The target is a WYL domain-containing protein from an unclassified Paenibacillus.

Target sequence: MNKYIGRVVEIIYLDRLGKVTQRKIEVRAIKGRVVRAYCLQQRAPRVFVIDRILAVAPIHFKAAAYR

Starting antibody Fv, with heavy (H:) and light (L:) chains each numbered sequentially and target residues left unprefixed: VH: EVQLQESGPGLVKPSQSLSLTCTVTGYSITSGGIWNWLRQLPGNKLEWMGYITSDGKTGYNPSLKRRISITRDTSKNQFFLQLNSVTTEDTATYYCARLYYDGNGYIDYWGQGTSVTVSS VL: DIQMTQTTSSLSASLGDRVTISCRASQDVADLVNWYQQKPDGTVKLLIYYARNLHSGVPSRFSGSGSGTDYSLTISNLDQDDIATYFCQQDYSDPLTFGGGTKLEIK

Predicted complex (target, then binder):
Amino acid sequence: MNKYIGRVVEIIYLDRLGKVTQRKIEVRAIKGRVVRAYCLQQRAPRVFVIDRILAVAPIHFKAAAYR
Amino acid sequence: EVQLQESGPGLVKPSQSLSLTCTVTGYSITSGGIWNWLRQLPGNKLEWMGYITSDGKTGYNPSLKRRISITRDTSKNQFFLQLNSVTTEDTATYYCARLYYDGNGYIDYWGQGTSVTVSS
Amino acid sequence: DIQMTQTTSSLSASLGDRVTISCRASQDVADLVNWYQQKPDGTVKLLIYYARNLHSGVPSRFSGSGSGTDYSLTISNLDQDDIATYFCQQDYSDPLTFGGGTKLEIK
């Protein structure tokens, strides 16, 4: 996860209610078990527990720089 | 603006059922969010009781699971609490609330609270 | 169940002061801690979510901090409107649980 700081990624996340969802997030910081991220469209902060992230895939390398 | 308002009887006899209504305005309970019942017991003890989701699924605090039921009427934009077999230990202020949820959540709108006393 | 402990049940302070309210979780809750204000009339509103994010419309003199098991709410430049009871709450796992509250009084 640390290599994705500053990037937009898609994650597969197992949420607190046991639902598996796919999410597009911009990774802002990682400390311990905590990923702090933002929703790109709404500029809303999000928090994800690393142990609940089932898969990670980058969407755009340097997307903010080229868009 | 989203508003929640609790209604129901303020006095219930032991062994009977407590029934409360939460009326929601300014947002459809089927559009999103998780719709919760909470209570504040004597001594500032806030207890989460359970929820109904925007698609109608429920979840309950294990401490109440055998006694609690949460339902809704989407045509009236209301959701309901039923707590069976009440005792004086169920005397509390009851709140309905919306939890904003996107894998994690927080309660961003609370009702005003309604006082319920369980007494003979 | 995750226990949330606010060891200080009441605080007394002066207008303009800075106070810090502590909250400890019985296990690591991964910054999934929210703070609520309950006014004397019983009305409740959200102040801080995910340990440190200020909810819309909340004055910037409120701030949150902490990680792991230890979290705190700081109120700077205390105002008469800050007379309330403050609760922490974890959103890490069901059942959602609250601290016992800290009542703030202004001398």

All structures and binding changes described here are predictions of a computational model, not experimental observations.

## Mutant 1: L:L96->D

In the starting design, which is the first template, L:L96 of CDR-L3 packs against R16 in a target loop. In this model, L:L96->D appears to leave the binder much worse at binding the target.

The mutant has no reliable predicted pose, so its contacts cannot be read. Aspartate complements the charge of arginine, but it probably cannot replace the nonpolar surface that leucine offers.

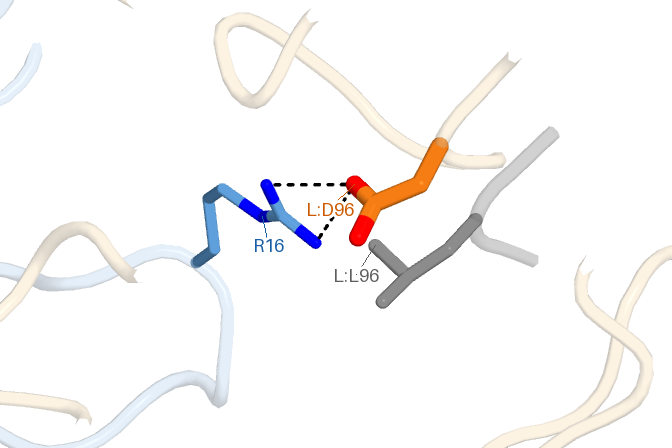
L:L96->D beside target R16, with the old side chain in gray, the new one in orange and target residues in blue. Throughout, dashed lines are the polar contacts of just the one model drawn; the text follows the consensus of the predictions, so the two can differ.

## Mutant 2: L:L96->E

The same leucine, packed against R16, now becomes glutamate, which reaches one carbon farther than aspartate. The predicted outcome for binding is a decline.

L:E96 does form a salt bridge with R16, yet this does not make up for the leucine. Together, the two mutants suggest that this position needs packing more than charge, perhaps because L:D91 and L:D94 already pair with R16.

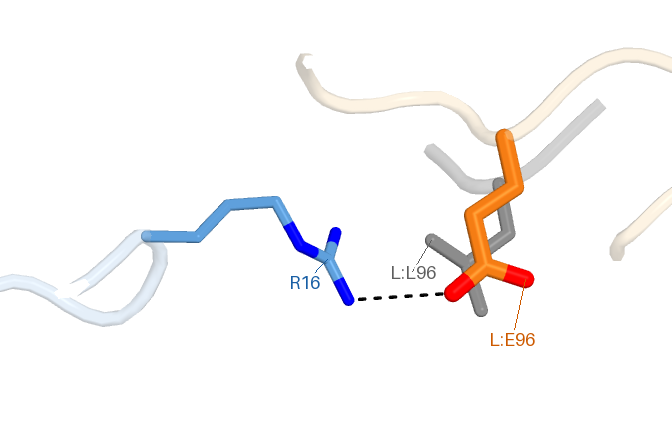
L:L96->E beside target R16.

## Mutant 3: L:A30->W

L:A30 of CDR-L1 only grazes the strand residues V34, V47 and V49. Upon L:A30->W, the complex with the target is predicted to form far less readily.

The model cannot place this mutant with confidence. Although the valines offer a hydrophobic surface, the space beside them may be too shallow for an indole ring.

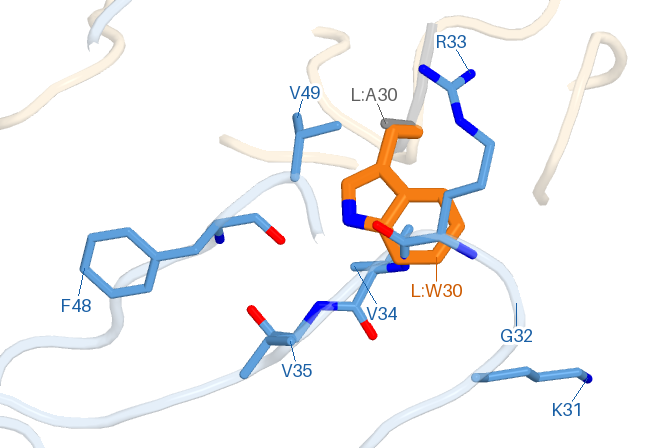
L:A30->W, laid onto the template's pose, near target R33, V34, F48 and V49.

## Mutant 4: L:D28->E

L:D28 of CDR-L1 forms a salt bridge with R33 in a target loop. If the binder acquires L:D28->E, the complex is expected to be less stable.

L:E28 makes only marginal contact with R33, and the hydrogen bond from L:Y92 to that arginine also disappears. The shorter aspartate probably holds R33 where both partners can reach it. Conserving a charge does not necessarily conserve its geometry.

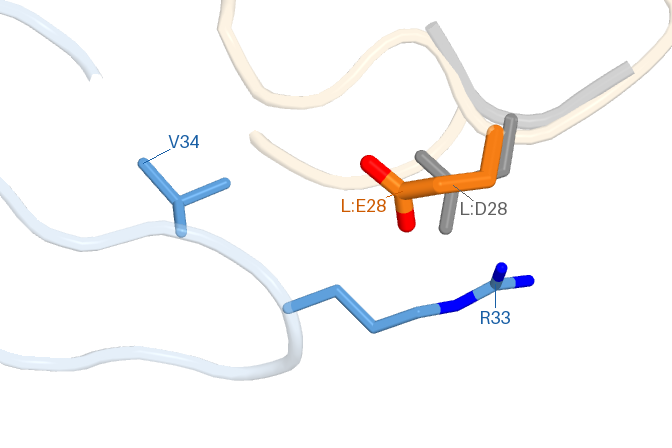
L:D28->E near target R33 and V34.

## Mutant 5: L:R52->Y and L:Y92->S

L:R52 of CDR-L2 packs against target R36, bringing like charges together. L:Y92 of CDR-L3 hydrogen-bonds to R33, packs against R33, V49 and the target's helical R52, and bonds to that last residue through its backbone. For binding to the target, L:R52->Y with L:Y92->S is predicted to be harmful.

L:Y52 still packs against R36, now without the repulsion, while L:S92 retains only the backbone bond. Loss of the L:Y92 ring is the likelier cause, although the paired mutations cannot be judged separately.

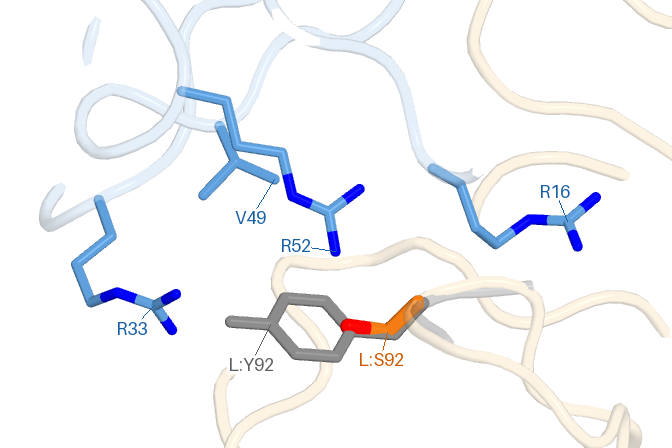
L:Y92->S near target R16, R33, V49 and R52.

## Mutant 6: H:Y101->T and L:R52->E

H:Y101 of CDR-H3 packs against D15 and L17, and hydrogen-bonds to D15 and to the backbone of R16 and L17. L:R52 still lies against the like-charged R36. In this model, H:Y101->T with L:R52->E appears to make the binder better at binding the target, and the mutant becomes the template.

L:E52 keeps the packing against R36 and turns repulsion into a salt bridge. H:T101 merely brushes R16, but other residues step in. H:I34 packs against L17, H:G103 forms a backbone-to-backbone hydrogen bond with R16, and H:N104 hydrogen-bonds to Y13. Both the charge reversal and a resettling of CDR-H3 may contribute, as neither mutation is tested alone.

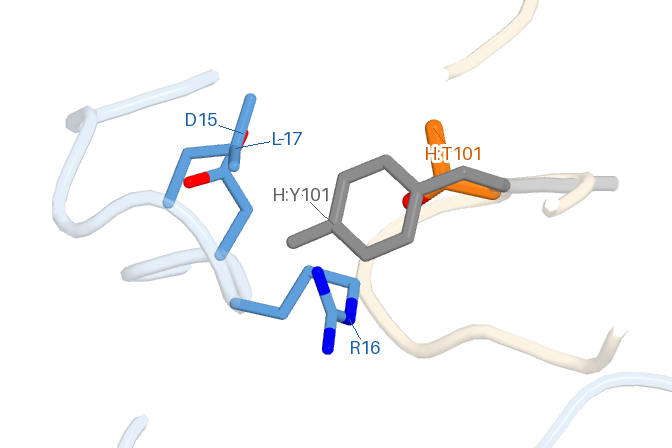
H:Y101->T near target D15, R16 and L17.

## Mutant 7: H:L99->Y and L:L32->D

H:L99 of CDR-H3 packs against R16, and L:L32 of CDR-L1 against V47. The two mutations are made together, and the predicted outcome for binding is a steep decline.

No dependable pose emerges. Aspartate beside valine would put a charge against a nonpolar surface, and tyrosine could crowd R16. Either or both may be responsible.

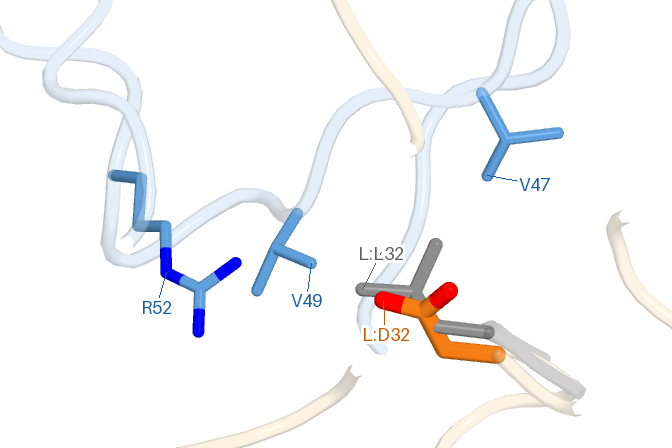
L:L32->D near target V47, V49 and R52.

## Mutant 8: H:G103->R and L:Y49->E

H:G103 of CDR-H3 bonds backbone to backbone with R16, while the framework residue L:Y49 lightly touches P45. Upon H:G103->R and L:Y49->E, the modelled complex forms much less readily.

H:R103 keeps a backbone bond to R16, packs against D15 and L17, and forms a salt bridge with D15, but it also approaches the positive K19. L:E49 finds no lasting partner. H:I34 loses L17, and H:D102 gains a salt bridge with R23 while losing its backbone bond to R23 and its packing on R46. Repulsion and a displaced loop may outweigh the new contacts, though L:Y49->E could share the cost.

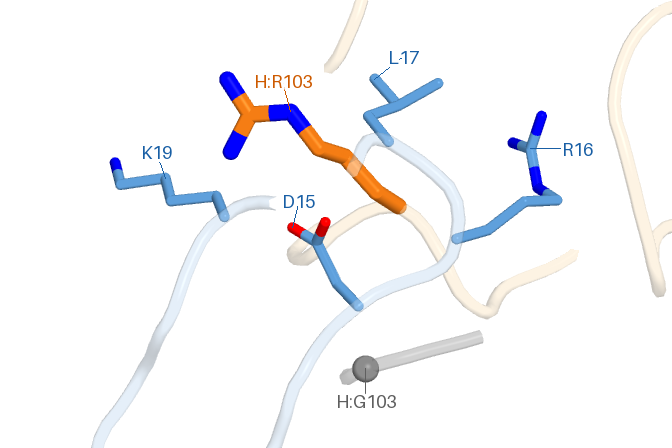
H:G103->R near target D15, R16, L17 and K19, with the old binder laid onto the new pose.

## Mutant 9: H:D102->Q

H:D102 of CDR-H3 packs against R46, forms a salt bridge with it, and bonds to R23 through its backbone. With H:D102->Q, the complex is expected to be far less stable.

The model finds no convincing pose. Glutamine can form hydrogen bonds but is longer and uncharged, so the result suggests that these two strand arginines need a compact acidic partner.

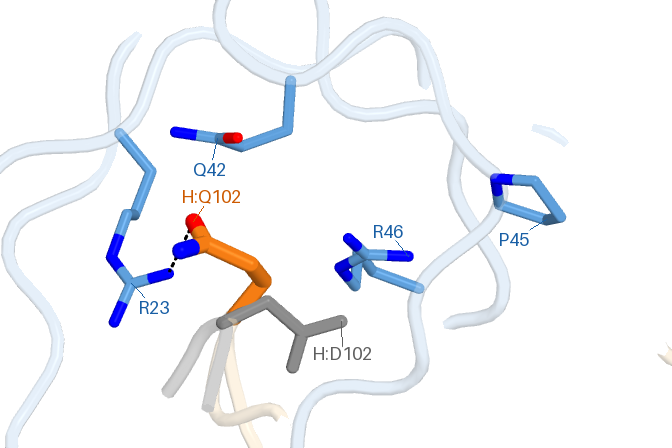
H:D102->Q near target R23, Q42, P45 and R46.

## Mutant 10: H:N104->D and L:N53->D

H:N104 of CDR-H3 packs against Y13 and hydrogen-bonds to it and to the backbone of V47. L:N53 of CDR-L2 packs against P45. For binding to the target, H:N104->D with L:N53->D is predicted to be beneficial, and both mutations enter the template.

H:D104 forms salt bridges with R23 and R46, bonds to R46 through its backbone, and packs against Y13 and D15. L:D53 forms a salt bridge with R36. The loop also adjusts, as H:T101 and H:D102 hydrogen-bond to Q42 and H:D102 pairs with R23. In exchange, H:D102 gives up its backbone bond to R23 and its packing on R46, and H:G103 loses its backbone-to-backbone bond with R16.

Each mutation adds negative charge beside arginine with almost no change in size. This plausibly explains the gain, but their separate shares are unknown.

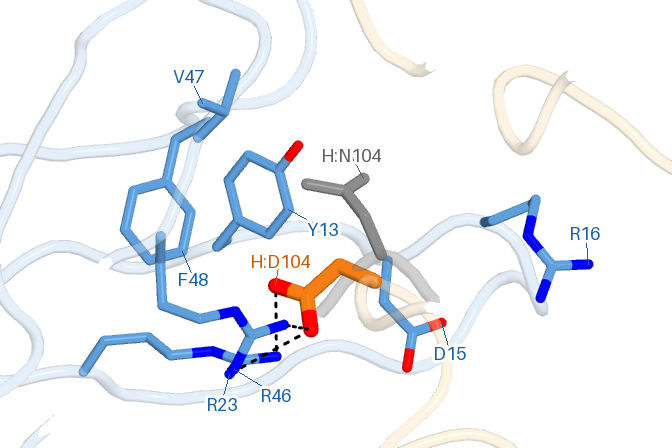
H:N104->D near target Y13, D15, R23, R46 and V47.

## Mutant 11: L:Y92->P

L:Y92 still packs against target R33, V49 and R52, and hydrogen-bonds to both arginines. In this model, L:Y92->P appears to leave the binder far worse at binding the target.

The pose is too uncertain to interpret. Proline removes the aromatic ring, as serine does in mutant 5, and also restricts the backbone and removes its amide hydrogen. Both changes probably matter.

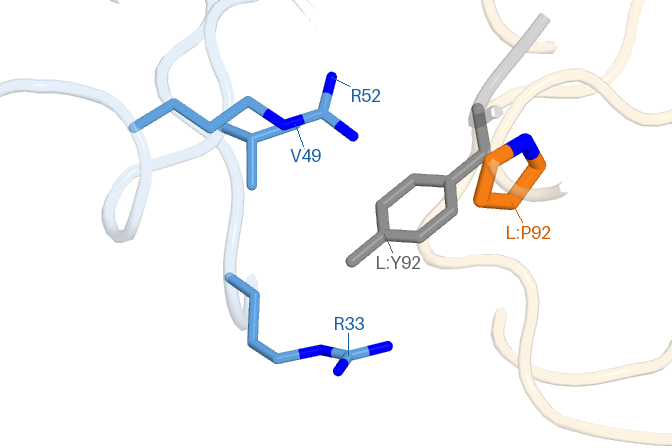
L:Y92->P near target R33, V49 and R52.

## Mutant 12: H:D104->P and L:D91->H

H:D104 pairs with R23 and R46, bonds to R46 through its backbone, and packs against Y13 and D15. L:D91 of CDR-L3 makes a backbone hydrogen bond to R16. When H:D104->P and L:D91->H are introduced, the predicted outcome for binding is a sharp decline.

Here too, no trustworthy pose is obtained. Two negative charges are removed from an arginine-rich interface, and proline may distort CDR-H3, but the cost cannot be assigned to one mutation.

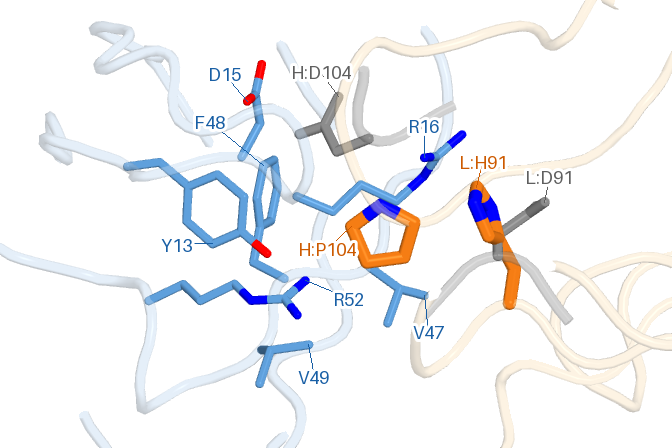
H:D104->P and L:D91->H near target Y13, D15, R16, V47 and R52.

## Mutant 13: H:D104->E

This mutation lengthens the aspartate that bridges R23 and R46 while keeping its charge. Upon H:D104->E, the complex is predicted to form far less readily.

H:E104 packs against Y13 and hydrogen-bonds to it, but abandons R23 and R46 for a salt bridge with target R52. H:T101 and H:D102 lose their hydrogen bonds to Q42, and H:G103 loses a backbone bond that it makes to R16 in the template. L:D31 gains some packing on V34. As at L:D28, the extra carbon seems to misplace the carboxylate and disturb the surrounding contacts.

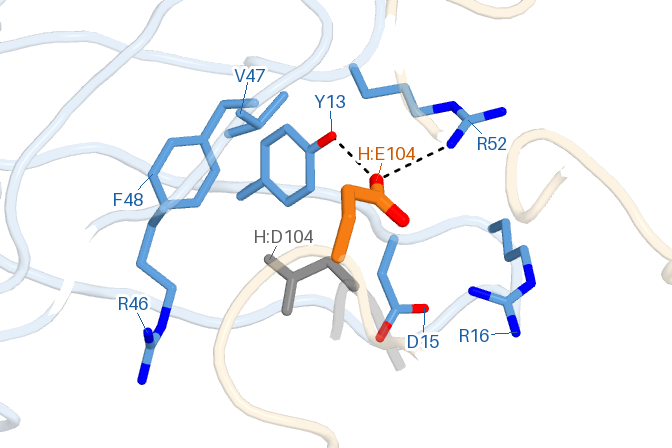
H:D104->E near target Y13, R16, R46 and R52.

## Mutant 14: L:S93->I

L:S93 of CDR-L3 is only just in contact with R16. If the binder acquires L:S93->I, the complex is expected to be about as stable as before. The template keeps its serine.

L:I93 grazes R16 and target R52, while L:Y92 loses its packing on R33. This side chain probably lies too far toward the edge of the interface for added bulk to help.

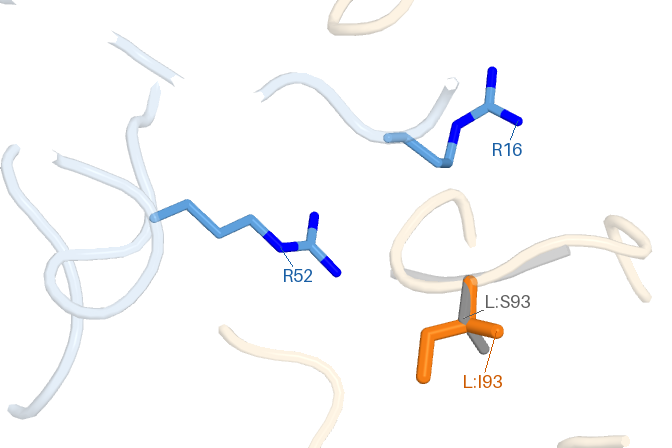
L:S93->I near target R16 and R52.

## Mutant 15: L:Y50->H

L:Y50 of CDR-L2 packs against R46 and V47, hydrogen-bonds to R46, and bonds to R36 through its backbone. For binding to the target, L:Y50->H is predicted to be beneficial, and the mutation is kept.

L:H50 retains the contacts with R36 and V47 but releases R46. Elsewhere, H:D102 gains a salt bridge with K19, H:G103 makes a backbone bond to D15, and L:Y49 hydrogen-bonds to the backbone of P45. The bonds from H:D102 to Q42 and from L:D91 to R16 are lost. The smaller ring may let neighboring residues settle more favorably, although this mixed exchange does not clearly explain the gain.

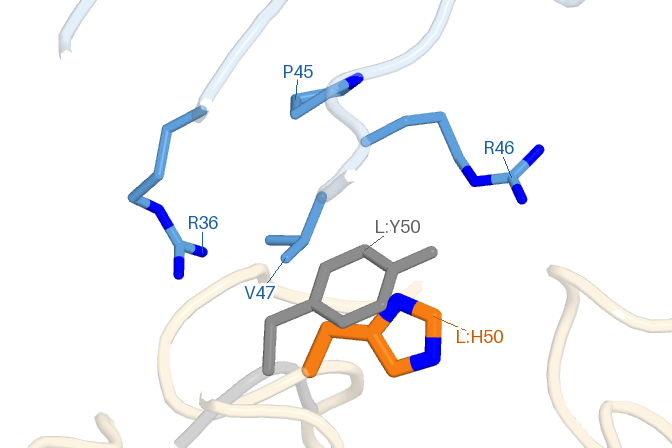
L:Y50->H near target R36, P45, R46 and V47.

## What the target wants from a binder

Mutant 15 is the best design overall, carrying H:Y101->T, H:N104->D, L:Y50->H, L:R52->E and L:N53->D. It has a confidently modelled interface and is predicted to bind far better than the starting design.

Final sequence: VH: EVQLQESGPGLVKPSQSLSLTCTVTGYSITSGGIWNWLRQLPGNKLEWMGYITSDGKTGYNPSLKRRISITRDTSKNQFFLQLNSVTTEDTATYYCARLYTDGDGYIDYWGQGTSVTVSS VL: DIQMTQTTSSLSASLGDRVTISCRASQDVADLVNWYQQKPDGTVKLLIYHAEDLHSGVPSRFSGSGSGTDYSLTISNLDQDDIATYFCQQDYSDPLTFGGGTKLEIK

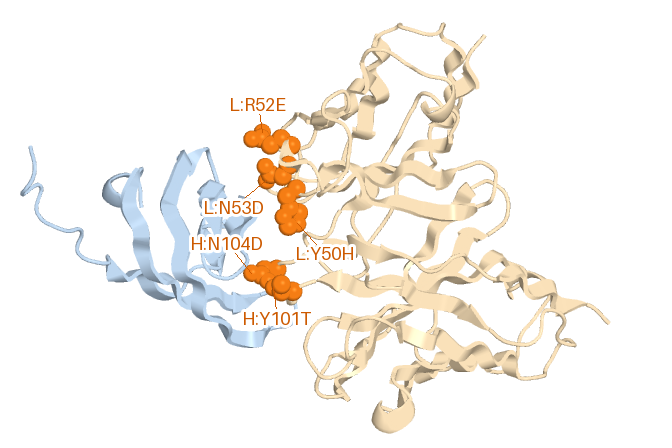
The final complex, with the target in pale blue, the binder in pale orange and the mutated side chains as orange spheres.

The predictions favor acidic side chains placed precisely against this basic surface. H:D102 and H:D104 engage K19, R23 and R46, despite lying near the like-charged D15. L:D31, L:E52 and L:D53 surround R36, while L:D28 pairs with R33 and L:D94 with R16. Length matters as well as charge, with aspartate preferred to glutamate at L:D28 and H:D104.

Between these charges, the modelled interface relies on packing. L:Y92 lies against target R33, V49 and R52, L:L96 against R16, L:L32 and the compact L:H50 ring against V47, and H:I34 and H:Y51 against L17. H:G103 contributes backbone bonds to D15 and R16.

The predictions argue against replacing the leucine at L:L96 with an acid, neutralizing H:D102, removing the L:Y92 ring, or adding a bulky ring at L:A30. On the weaker evidence of paired mutations, they also disfavor positive charge facing R36 or K19, an acid beside V47, and proline at H:D104.